On a loop of our target, a lipocalin-like domain-containing protein from Chitinophaga, sat an aspartate that the starting antibody gripped with arginine and tyrosine side chains. Around it lay further acidic residues, interspersed with aromatic rings. The structures and binding effects I describe were all computed, so take them as informed guesses that no experiment has checked.

The target sequence was: MKKLMTSFLALTILAFVSCKKDHDDVPTPAGIAGTYTLYEVEQYNPPSTHALPNDEGEHGKLIVTVSSETAAKVQLLLYKNDQKEADETFDCKIGKDADGDIFLTTVDDNKNAAYFFDNEVDFYAVPGFRLGDRK

The starting antibody Fv, VH and VL, was: VH: EVKLVESGGGLGQPGGSLRLSCATSGFTLNEHTMNWARQPPGKALEWLGFIRDTYGEDTTEYSASVKGRFTISRDNSQGILYLQMNTLRAEDSATYYCARDRRRAIAYWGQGTSVTVSS VL: DVLMTQTPLSLPVSLGDQASISCRFSQSLLRSSGNSYLEWYLQKSGQSPKLLIYKASNRASGVPDRFSGSGSGTDFTLKISRVEAEDLGVYYCFQRTYRPYTFGGGTKLEIK

I number residues sequentially along each chain. Antibody residues carry the label VH or VL, and unlabelled ones, like that aspartate, D99, belong to the target.

Round one was VH H32->K/VH Y55->F, and compared with the starting design, this binder showed a gain in predicted affinity. In CDR-H1, the histidine had only grazed D97 and D99, whereas the longer, positive lysine formed salt bridges with both and a hydrogen bond to Y115. In CDR-H2, the tyrosine had rested against N112 and Y124; the phenylalanine also reached F103, A114 and Y115, perhaps settling in more easily without the hydroxyl. Either mutation could have been responsible, and both were carried forward.

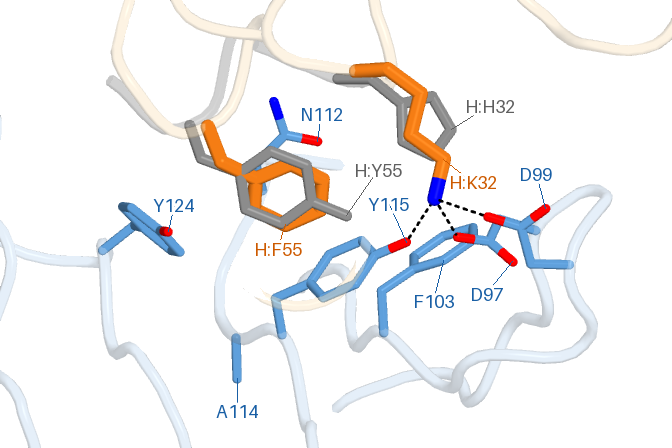
VH H32->K/VH Y55->F near target D97, D99, F103, Y115 and Y124, with old side chains gray, new ones orange and target residues blue. The close-ups each come from a single predicted structure, whose polar contacts are dashed; the text follows the consensus of the predictions, so the two can differ.

In round two, the VH F55->I/VL S33->L variant was expected to bind more weakly than the best design so far. The isoleucine kept N112 and Y124 but lost F103, A114 and Y115, suggesting that a branched chain could not replace a flat ring. The leucine in CDR-L1 kept the serine's contacts and added packing against R134, yet the pair was dropped.

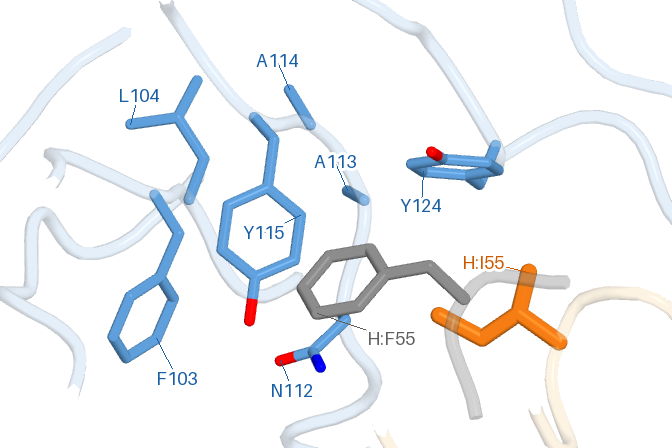
VH F55->I with target F103, N112, A114, Y115 and Y124.

Round three introduced VH E31->L, which produced a gain in modelled binding. The glutamate had hovered at the edge of D97 and F103, and the leucine nestled against F103. Removing a negative charge near an aspartate while giving the ring a hydrophobic partner plausibly explained it. This became the best design so far.

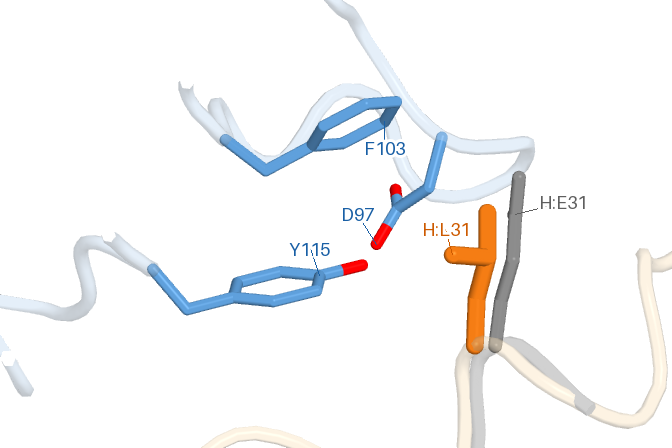
VH E31->L with target D97, F103 and Y115.

In round four, the binder carrying VH E57->G showed a large loss of predicted affinity. This CDR-H2 glutamate had lain against Y44 and P127 and hydrogen-bonded to the backbone of G128. Glycine did none of that, and nearby VH T59 also let go of Y44. Even on so acidic a target, a glutamate apparently served as an anchor, and it stayed.

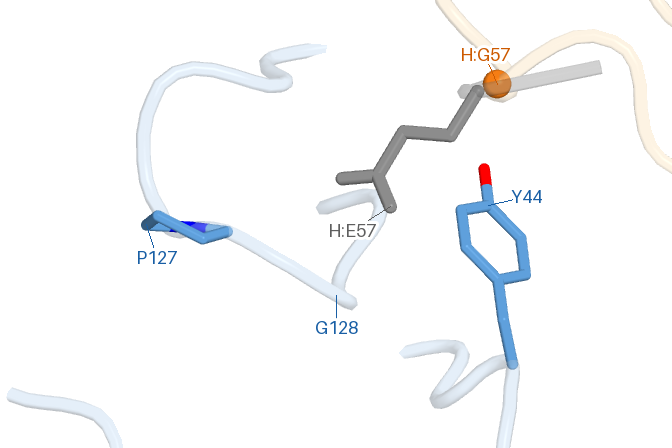
VH E57->G with target Y44, P127 and G128.

The variant of round five, VH R100->N/VL S32->V, was predicted to bind more weakly. The neutral asparagine gave up the CDR-H3 arginine's salt bridge with D99. The valine traded a hydrogen bond to the backbone of Y39 for packing against that residue and a backbone bond to R134. I suspect the lost charge, though the pairing left that open. Neither was kept.

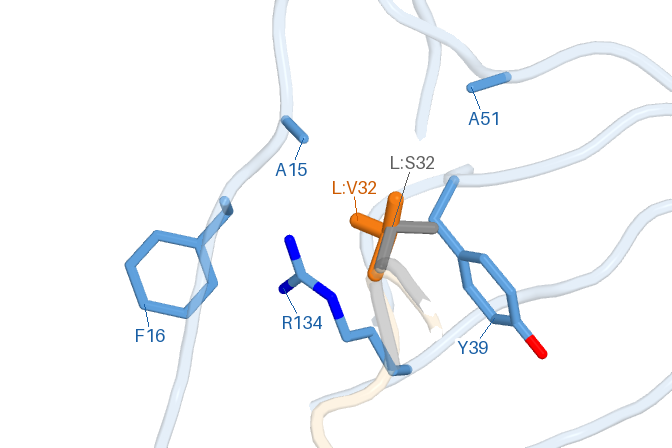
VL S32->V with target Y39 and R134, the old binder overlaid on the new pose.

Round six brought in VL R99->H, with essentially no net change in computed binding. The CDR-L3 arginine had formed a salt bridge with E42, which the histidine merely brushed. That bridge seemed dispensable, perhaps because VH R52 also paired with E42. With nothing gained, the arginine remained.

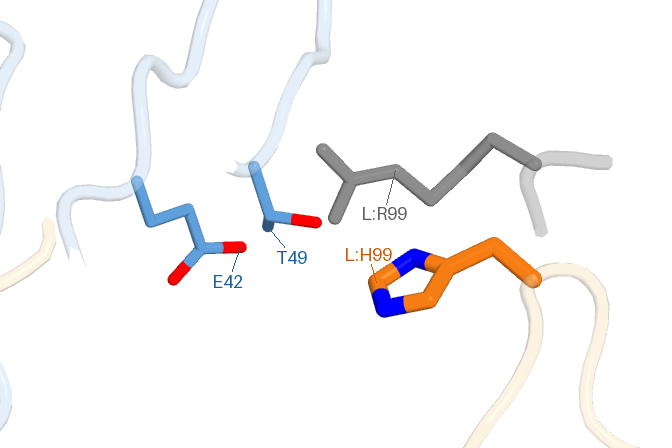
VL R99->H with target E42 and T49.

In round seven, the binder carrying VH E57->L/VH R103->M showed a steep fall in predicted affinity and was set aside. Leucine cannot hydrogen-bond through its side chain, and it hardly reached G128 while losing Y44 and P127. The methionine in CDR-H3 still leaned on F117 but forfeited the arginine's salt bridge with D101. Given round four, losing the glutamate might have been enough.

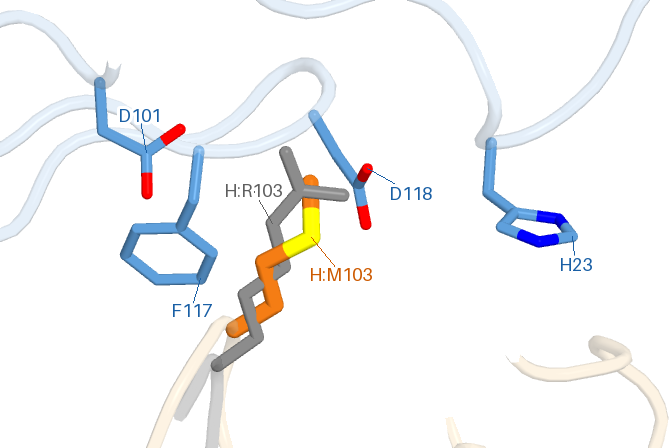
VH R103->M with target D101, F117 and D118.

Round eight's variant, VH F55->V/VH G56->D, was expected to bind far more weakly. Of the ring's broad footprint, the small valine retained only Y124, and neighbouring VH T54 lost its hydrogen bonds to N112. The aspartate bonded to the backbone of G128, where glycine had only skimmed Y44 and Y124. The discarded pair again suggested that VH position 55 needed a ring, although the added charge may also have hurt.

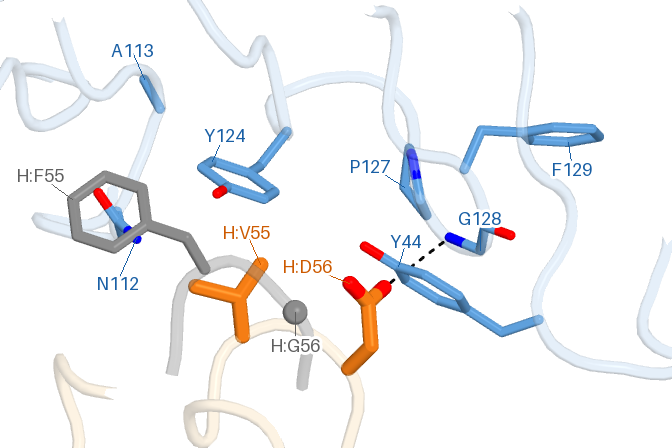
VH F55->V/VH G56->D with target Y44, N112, Y124 and G128.

Introduced in round nine, VH K32->T/VL R99->K left modelled binding about where it was and was not adopted. The VL lysine preserved the salt bridge with E42, but the threonine abandoned those with D97, D99 and D101. The contacts did not explain why this cost so little, and it cautioned against crediting VH K32 for round one.

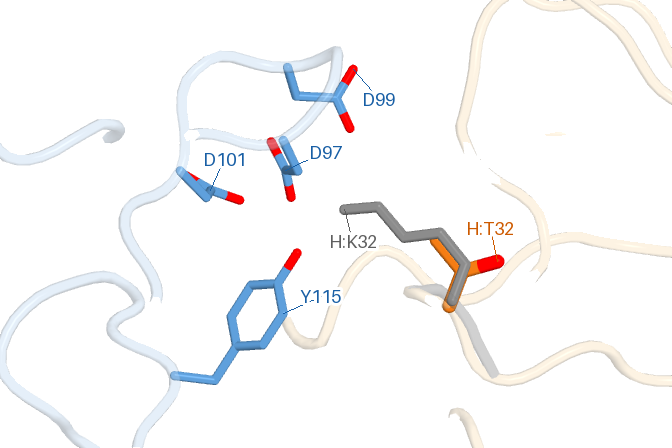
VH K32->T with target D97, D99, D101 and Y115.

In round ten, the binder carrying VH G56->N/VH T59->I showed a loss of predicted affinity and went no further. The asparagine added hydrogen bonds to Y44 and Y124, and the isoleucine touched Y44 as the threonine had. However, VH L31 left F103, VH R52 left Y44, and VH T54 lost its backbone bond to N112. The larger side chains may have displaced their neighbours.

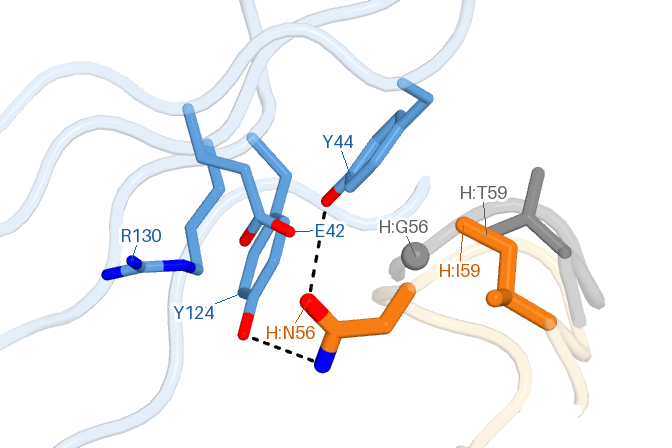
VH G56->N/VH T59->I with target Y44 and Y124.

For round eleven, the VH G56->N/VH R100->H variant was predicted to bind much more weakly and was rejected. The asparagine again engaged Y44 and Y124, but VH F55 slipped off Y115 and VH E57 off P127. The histidine, shorter and mostly neutral, could not sustain the salt bridge with D99. A disturbed loop and a lost charge may both have contributed.

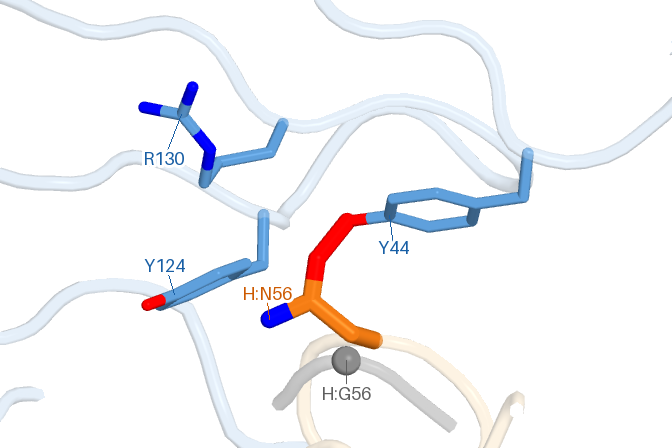
VH G56->N with target Y44, Y124 and R130.

Round twelve introduced VH T59->R/VH Y108->H, which produced a loss in computed binding. The arginine still met Y44, but VH R52 and VH E57 no longer did, and VH R52 lost its salt bridge with E42, so crowding was a plausible cause. The histidine shed only the tyrosine's faint contact with D99. Both were left behind.

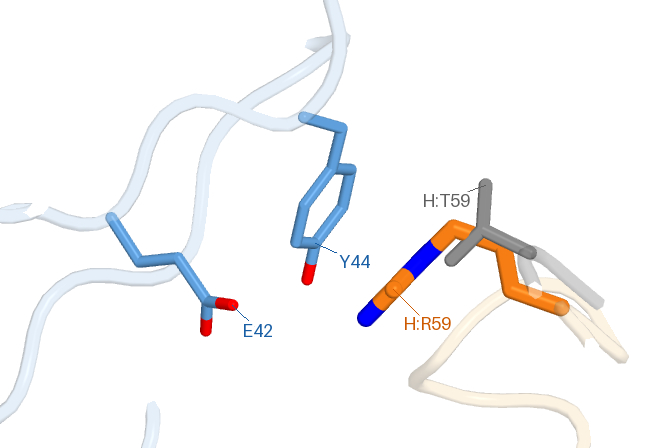
VH T59->R with target E42 and Y44.

In round thirteen, the binder carrying VH R52->Y/VH E57->N showed a large drop in predicted affinity and was not retained. The tyrosine made no lasting contact where the arginine had paired with E42 and rested on Y44. The shorter asparagine lost P127 and G128 and scarcely reached Y44. With VH position 57 altered too, the arginine's own worth remained uncertain.

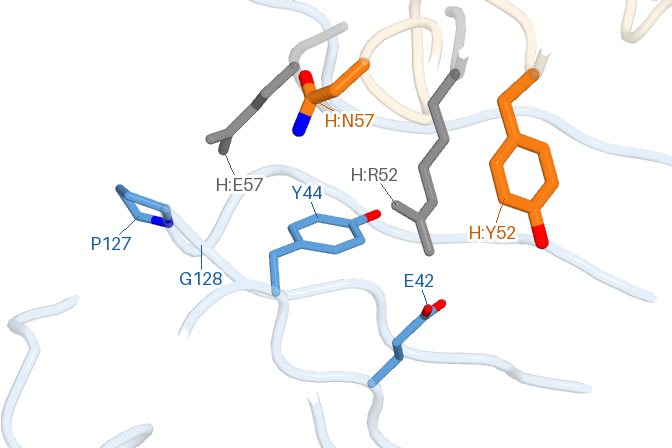
VH R52->Y/VH E57->N with target E42, Y44, P127 and G128.

Round fourteen's variant, VH T28->D/VL S32->G, was expected to bind more strongly, and both mutations were kept. Neither threonine nor aspartate at VH position 28 held on to the target. The glycine gave up the serine's hydrogen bond to Y39 and took over from VL S33 a backbone bond to R134, while VL Y37 gained a bond to E120. A more pliable CDR-L1 may have helped, but the contacts offered no clear explanation.

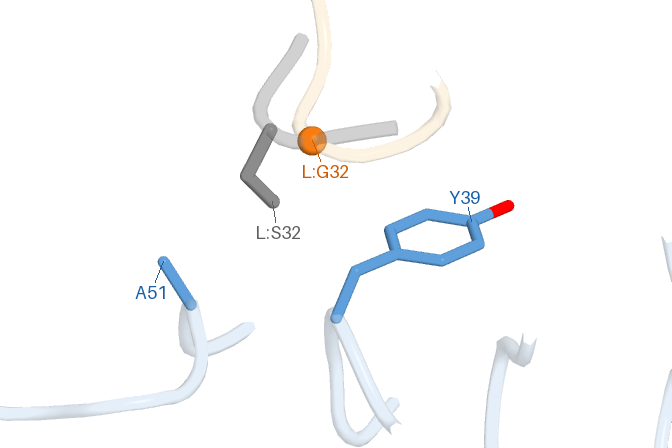
VL S32->G with target Y39 and A51.

That made VH T28->D/VH E31->L/VH H32->K/VH Y55->F/VL S32->G the best design overall, with a confidently modelled interface and predicted binding far stronger than at the start.

Its sequence was: VH: EVKLVESGGGLGQPGGSLRLSCATSGFDLNLKTMNWARQPPGKALEWLGFIRDTFGEDTTEYSASVKGRFTISRDNSQGILYLQMNTLRAEDSATYYCARDRRRAIAYWGQGTSVTVSS VL: DVLMTQTPLSLPVSLGDQASISCRFSQSLLRGSGNSYLEWYLQKSGQSPKLLIYKASNRASGVPDRFSGSGSGTDFTLKISRVEAEDLGVYYCFQRTYRPYTFGGGTKLEIK

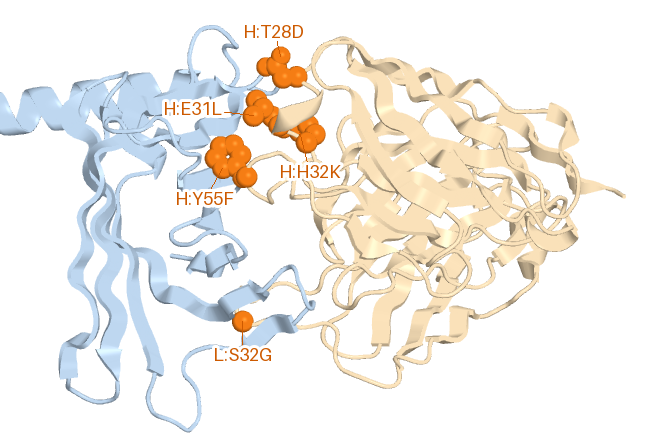
The final complex, target pale blue and binder pale orange, with side chains that differ from the start as orange spheres.

So what did this target want? The predictions favored leucine at VH position 31 against F103, and glutamate at VH position 57 along Y44, P127 and G128, the clearest cases because each was tested alone. From paired mutations, they also favored phenylalanine at VH position 55 among F103, Y115 and Y124, glycine beside it at 56, and threonine at 59.

Positive side chains met the acidic residues: VH R52 at E42, and the CDR-H3 arginines VH R100, R102, R103 and R104 across D99, D101, D118 and D122. Not every salt bridge looked essential, since VH K32 and VL R99 could be replaced with little predicted change. What the predictions argued against was giving up VH E57, swapping the VH F55 ring for a branched chain, enlarging VH G56 or VH T59, and stripping arginines from CDR-H3, though the last three were only seen alongside other mutations.